The starting design is a helical minibinder of 91 residues, modelled against a bacterial ABM domain-containing protein with its first two helices lying across a helical stretch of the target. Every structure and every change in binding described here comes from prediction, not measurement.

Target sequence: MHARTSVLELAVFTVKPEARADMPILRMQLRAVIAQFPGLIDYQPFSPMDGDDRFVDIAHWQDLASAQAVAQAFAEGDARFAPYMAAIEELQLMQHFLPG

Starting design: ETIGERLAKEFFEYLLEINNAGGEVPPEEFERLTKLAISVLEEAAKESKNPKEKKMLEKAVKVLKKVVELIKKGDFEGMRKELEKFLKEYQ

The two are predicted to dock like this:
């Protein structure tokens, strides 16, 4: 049996001012979208502190291939991500990390 | 329970929370959020290949369209009744 290494996905981004109130609905939809991809372990969304404008999405994937498949679909403009992508003003970080 | 069925229930639970907050969310914003939920659920219903899921999603859309009209009237009790009725039906 070969152990597989889980992968953390971290996104840090800002959203358009007019989309800020939409984020709870958009994040419920995003969870439904990424759940359709194999390997999702967990998704944890975070909102900015008072006086900040940065949102954080954290996802854990069973392996790098799973995480890369979702990232590729996102980068290729898969229509299921279009509502979420339209809300983003600036994607400041999008990276995958190994467990510590 | 399918992913679409869960999504519809989560939207209704969220909108019920907004309604129960008693005007903390401006009516125009509540209406816009409800219309956004309708748009998402309409697309999900269109794409659904599960007849049971599709029927529930189509019902959810019909109910939320009623809720939009109730928001315009400021009828918080009517909105609560419709949202709770749907959630009870699809427990």
């Amino acid at each position: 049996m070969h152990a597989r290494t889980s992968v953390l996905e971290l996104a840090v981004f800002t959203v358009k001012p007019e989309a800020r109130a939409d984020m709870p609905i958009l994040r419920m939809q995003l969870r439904a979208v990424i759940a359709q991809f194999p390997g999702l372990i967990d998704y944890q969304p975070f909102s900015p502190m008072d006086g900040d404008d940065r949102f954080v999405d954290i996802a854990h994937w069973q392996d790098l291939a799973s995480a890369q498949a979702v990232a590729q679909a996102f980068a290729e403009g898969d229509a299921r991500f279009a509502p979420y992508m339209a809300a983003i003003e600036e994607l400041q970080l999008m990276q995958h990390f190994l467990p510590g | 329970e399918t992913i679409g069925e869960r999504l519809a229930k989560e939207f209704f639970e969220y909108l019920l929370e907004i309604n129960n907050a008693g005007g903390e969310v401006p009516p125009e914003e509540f209406e816009r959020l409800t219309k956004l939920a309708i748009s998402v659920l309409e697309e999900a219903a269109k794409e659904s290949k599960n007849p049971k899921e599709k029927k529930m999603l189509e019902k959810a859309v019909k109910v939320l369209k009623k809720v939009v009209e109730l928001i315009k009237k400021g009828d918080f009790e009517g909105m609560r009744k419709e949202l709770e009725k749907f959630l009870k039906e699809y427990q």

On binder helix 1, Ile3 rests on the target's Ala32 and Ala35, Leu7 on Met28 and Ala32, Phe11 on Ile25 and Met28, and Tyr14 on Pro24, Ile25 and Met28. On binder helix 2, Arg32 forms a salt bridge with the target's Asp22, Leu33 and Leu36 both lie against Asp22 and Ile25, and Val40 meets Gln29. This design is the current lead at the outset.

The first mutation is Ile3 to Tyr, replacing the helix 1 side chain that covers target Ala32 and Ala35. It is predicted to make the binder bind worse. The tyrosine hydrogen-bonds to target Gln29 and lies against Ala32, Val33 and Gln36, while binder Leu7 shifts from target Met28 to Gln29. The new contacts may not repay that lost hydrophobic packing. Ile3 stays.

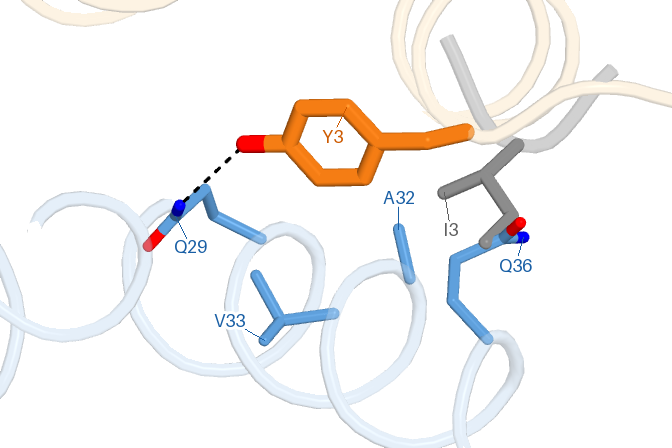
Ile3 to Tyr, with the old binder laid onto the new pose, the old side chain gray, the new one orange, and target Gln29, Ala32, Val33 and Gln36 blue. Throughout, dashed lines are the polar contacts of just the one model drawn; only those that persist from model to model count as bonds in the text.

Tyr14 to His changes the helix 1 ring that spans target Pro24, Ile25 and Met28. Computed binding is much weakened relative to the current lead. Histidine reaches the same residues, so the contacts alone do not explain the drop. A smaller, more polar ring plausibly covers this nonpolar patch less well.

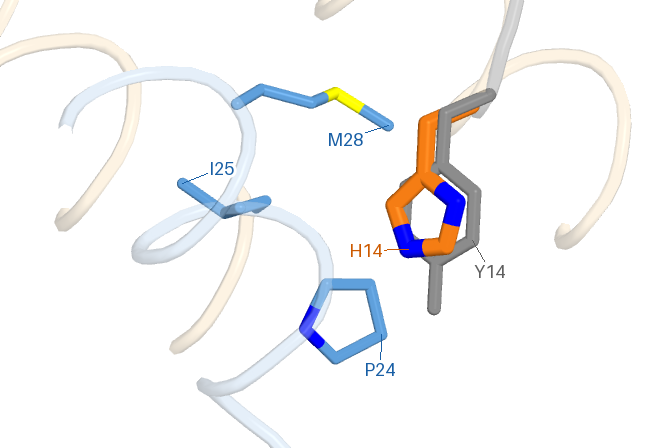
Tyr14 to His, beside target Pro24, Ile25 and Met28.

Glu10 to Tyr alters a helix 1 residue that only grazes target Met28. The variant's predicted affinity sinks far below that of the current lead. It has no reliable placement on the target, so new contacts cannot be read. A bulky ring may fit poorly at this edge of the interface.

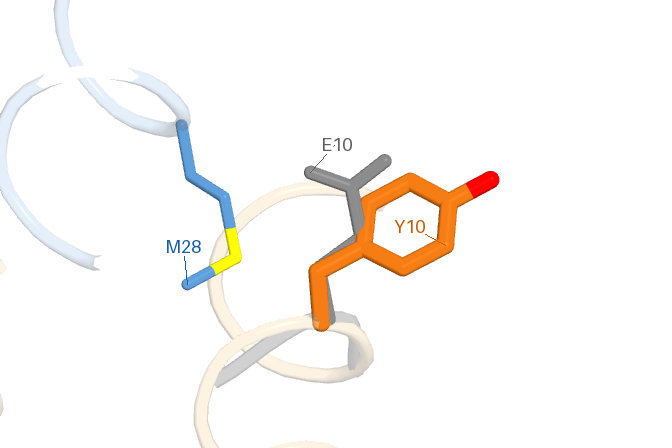
Glu10 to Tyr, laid onto the earlier design's pose near target Met28.

Met79 to Val falls on binder helix 4, where the methionine makes no lasting contact with the target. The computed binding call is a gain. Valine makes no lasting contact either, so the interface offers no explanation, though a shorter side chain might help the binder's own helices settle together. Val79 is carried forward in the current lead.

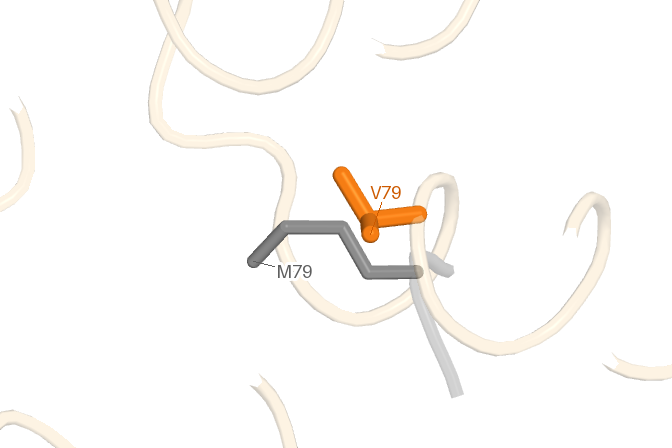
Met79 to Val, with no target residue close enough to be drawn.

Arg32 to Pro replaces the helix 2 residue that pairs with target Asp22. The prediction is that it makes the binder bind far worse, and no dependable bound arrangement emerges. Proline cannot form the salt bridge and lacks the backbone NH that helical hydrogen bonding uses, so both effects may contribute.

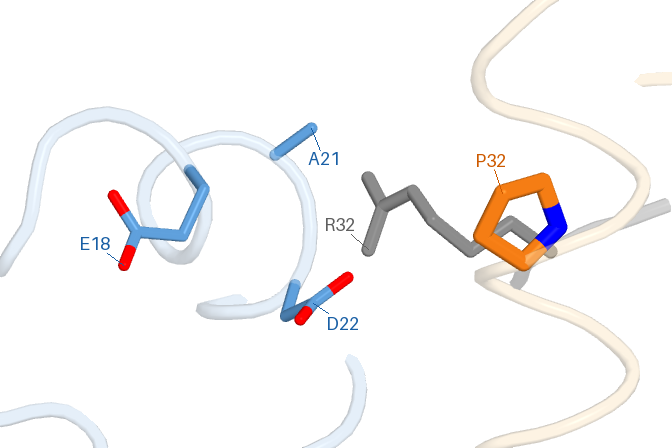
Arg32 to Pro, with target Glu18, Ala21 and Asp22.

Next door on helix 2, Leu33 to Met changes a side chain lying against target Asp22 and Ile25. Modelled binding is sharply weakened relative to the current lead. Methionine keeps only the Ile25 contact. It is still hydrophobic, but its flexible, unbranched chain probably fills the space less snugly than leucine.

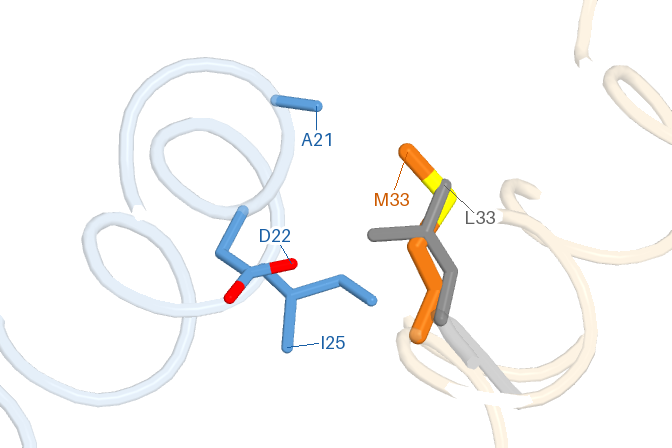
Leu33 to Met, with target Ala21, Asp22 and Ile25.

Phe11 to Trp enlarges the helix 1 ring that sits on target Ile25 and Met28. This variant's expected affinity falls far below the current lead's. Its position on the target is left uncertain. A likely reading is that the indole needs more room than the middle of this interface allows.

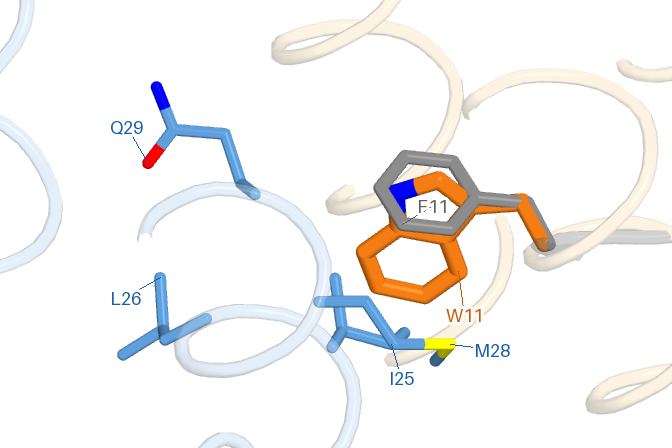
Phe11 to Trp, laid onto the earlier design's pose beside target Ile25, Leu26, Met28 and Gln29.

Arg32 to Trp puts an aromatic side chain in place of the binder's salt bridge to target Asp22. The predicted binding call is a large loss, with no trustworthy pose to inspect. Tryptophan suits a helix much better than proline does, so their shared result points to the missing positive charge, although bulk may add to the cost.

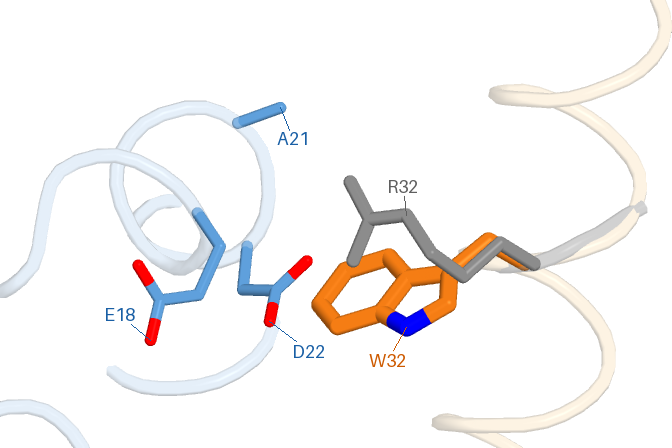
Arg32 to Trp, laid onto the earlier design's pose near target Glu18, Ala21 and Asp22.

Leu33 to Trp returns to the binder leucine that touches target Asp22 and Ile25. The mutation is predicted to make binding much worse. The complex does not settle into a clear arrangement, perhaps because a broad, rigid ring cannot fit where the leucine does.

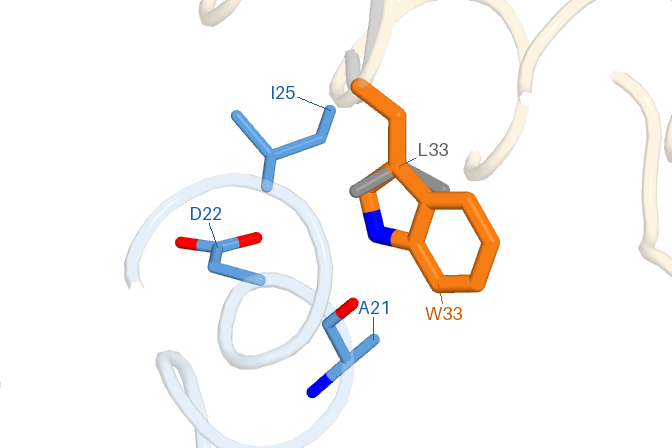
Leu33 to Trp, laid onto the earlier design's pose by target Ala21, Asp22 and Ile25.

Tyr14 to Met swaps the binder's ring over target Pro24, Ile25 and Met28 for a flexible nonpolar chain. Computed binding is greatly weakened relative to the current lead, and the docking is too uncertain to yield contacts. Together with the histidine design, this suggests that neither a small ring nor hydrophobicity alone replaces tyrosine's broad face.

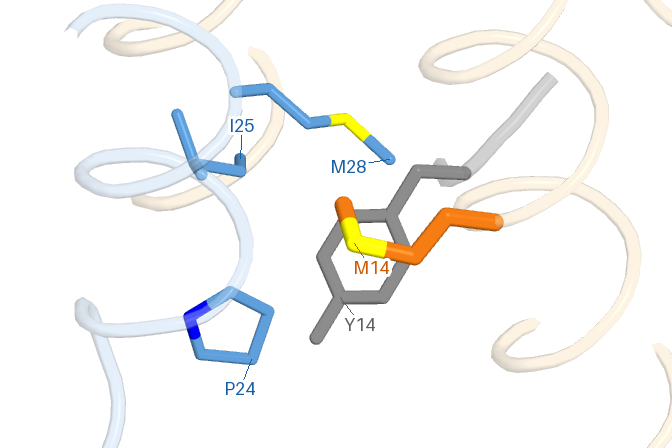
Tyr14 to Met, with target Pro24, Ile25 and Met28.

Leu33 to His brings a polar ring to the binder position facing target Asp22 and Ile25. The variant's predicted affinity drops far below the current lead's, and no firm binding mode appears. With methionine and tryptophan also faring badly, the site seems to prefer leucine's compact, branched, nonpolar shape.

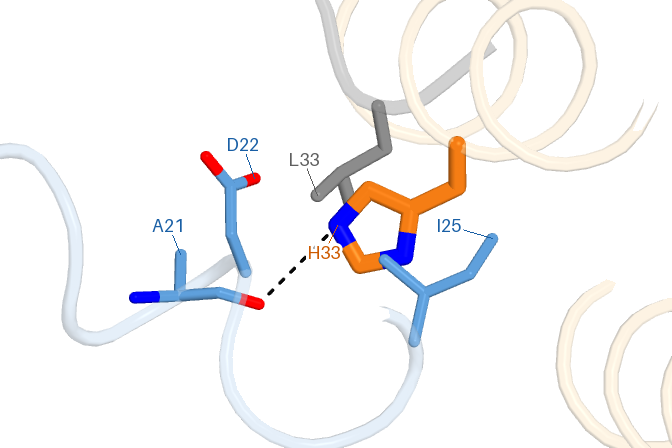
Leu33 to His, with target Ala21, Asp22 and Ile25.

Leu7 to Phe changes the helix 1 residue set against target Met28 and Ala32. The computed binding call is a heavy loss. The binder cannot be placed with any certainty. Helices tend to approach closely over an alanine, and a phenyl ring may hold them apart.

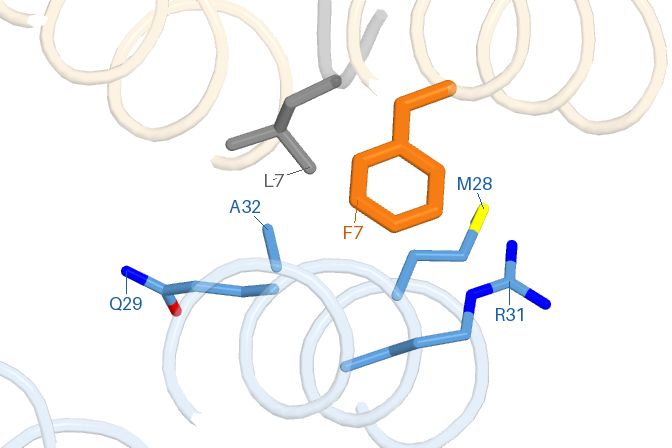
Leu7 to Phe, with target Met28, Gln29, Arg31 and Ala32.

Phe11 to Ile replaces the binder's ring on target Ile25 and Met28 with a branched aliphatic side chain. It is predicted to make the binder bind far better. Isoleucine only brushes Met28, while binder Glu10 now settles onto that methionine and binder Leu33 loses its contact with target Asp22. Since tryptophan goes the other way, the likely reason is relief of crowding: a smaller residue here may let its neighbours seat better. Ile11 joins Val79 in the current lead.

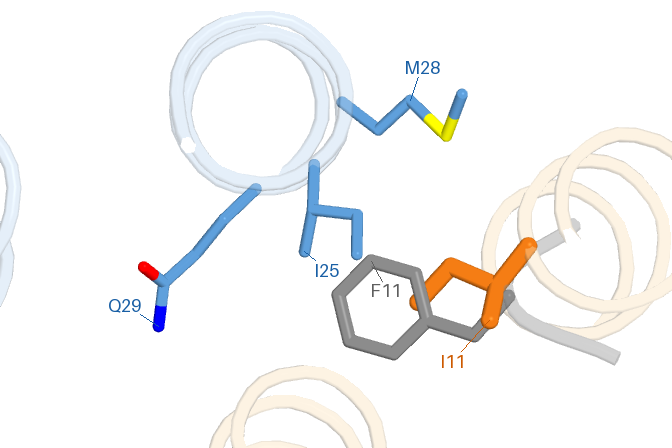
Phe11 to Ile, with target Ile25, Met28 and Gln29.

Leu36 to Thr alters a helix 2 side chain that, in the current lead, covers target Asp22, Ile25 and Leu26. Modelled binding is much weakened relative to that lead. Threonine touches Asp22 and hydrogen-bonds to it but gives up Ile25 and Leu26, and binder Glu10 comes off target Met28. The hydrogen bond is probably poor compensation for the nonpolar surface left uncovered.

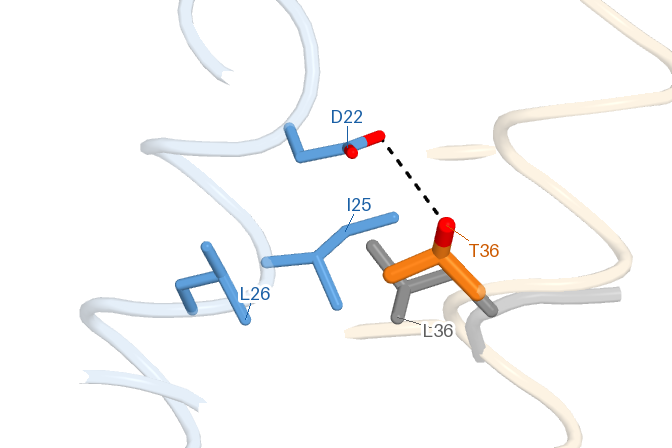
Leu36 to Thr, with target Asp22, Ile25 and Leu26.

Ala37 to Ile lengthens a helix 2 residue that just reaches target Ile25. The variant's expected affinity sinks far below the current lead's. Isoleucine now presses on Ile25 and binder Ile11 engages target Met28, but binder Glu10 loses Met28 and binder Leu36 loses target Leu26. The added bulk seems to shift the surrounding packing out of its preferred fit.

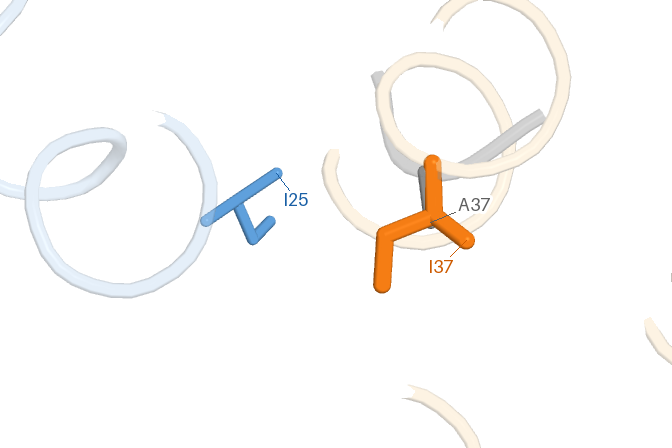
Ala37 to Ile, beside target Ile25.

Glu10 to Phe replaces the binder glutamate that now rests on target Met28. The predicted binding call is a large loss. The ring meets target Pro24 and Met28, binder Ile11 reaches Ile25, and binder Tyr14 and Arg32 hydrogen-bond to the target backbone at Ala21 and Glu18, respectively. Meanwhile binder Ile3 loses target Ala35, Leu7 loses Ala32 and Tyr14 loses Met28. An aromatic residue here may displace helix 1, which would also fit the earlier result with tyrosine.

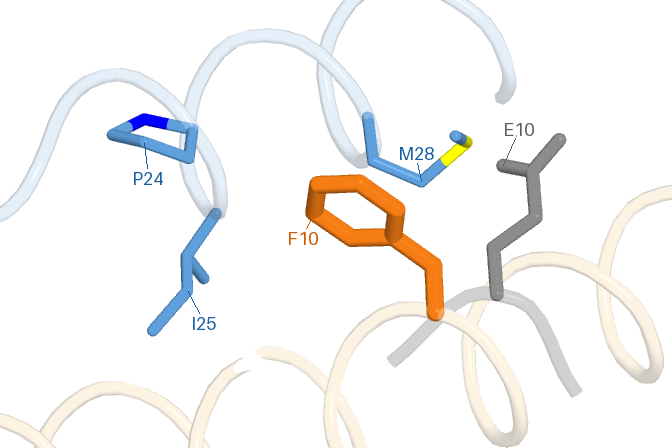
Glu10 to Phe, with target Pro24, Ile25 and Met28.

Leu7 to Ile moves the branch point of the binder side chain on target Met28 and Ala32. The prediction has it binding far worse. Isoleucine keeps both partners, binder Leu33 picks up target Ala21 and binder Val40 picks up Ile25, but binder Tyr14 slips off Met28. These changes only partly account for so large a drop. With phenylalanine also disfavored, leucine's exact shape appears to matter.

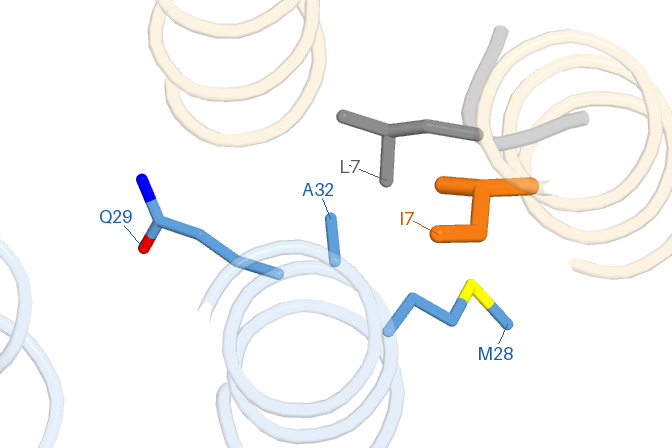
Leu7 to Ile, with target Met28, Gln29 and Ala32.

The best design overall carries Phe11 to Ile and Met79 to Val. It is predicted to bind far better than the starting design, and its interface is modelled with confidence.

Final design: ETIGERLAKEIFEYLLEINNAGGEVPPEEFERLTKLAISVLEEAAKESKNPKEKKMLEKAVKVLKKVVELIKKGDFEGVRKELEKFLKEYQ

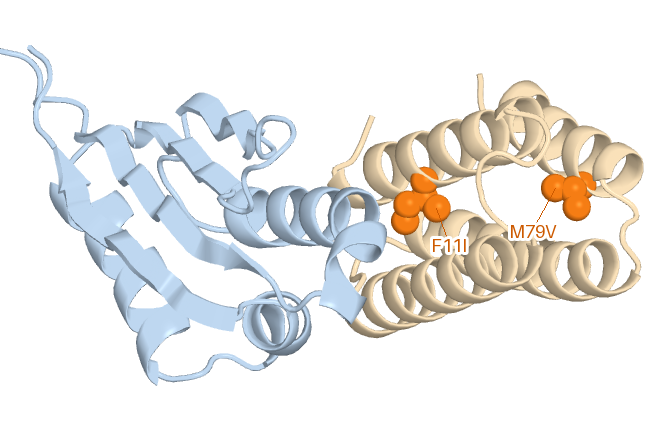
The whole final complex, with the target pale blue, the binder pale orange and the side chains that differ from the start as orange spheres.

Against this target, the predictions favor a close, mostly nonpolar fit over the strip formed by Pro24, Ile25, Met28 and Ala32. On binder helix 1, that means Ile3 against target Ala32, Ala35 and Gln36, Leu7 against Met28 and Ala32, and the broad ring of Tyr14 across Pro24, Ile25 and Met28. Between them, the binder does better without aromatics, with Glu10 leaning on target Met28 and a modestly sized Ile11 leaving room for its neighbours.

On binder helix 2, they favor a positive Arg32 paired with target Asp22, Leu33 on Ile25, Leu36 across Asp22, Ile25 and Leu26, and a small Ala37. Binder Val40 touches target Gln29, and binder Arg6 sits near the like charge of target Arg31, but neither is varied here. Away from the interface, Val79 is preferred to methionine in the binder for reasons the contacts do not reveal.

The predictions argue against added bulk at binder positions 3, 7, 10, 11, 33 and 37, against giving up the salt bridge or the Tyr14 ring, and against trading hydrophobic packing for a hydrogen bond. Even conservative replacements for binder Leu7 and Leu33 are disfavored, which suggests that side-chain shape matters more on this surface than making extra contacts.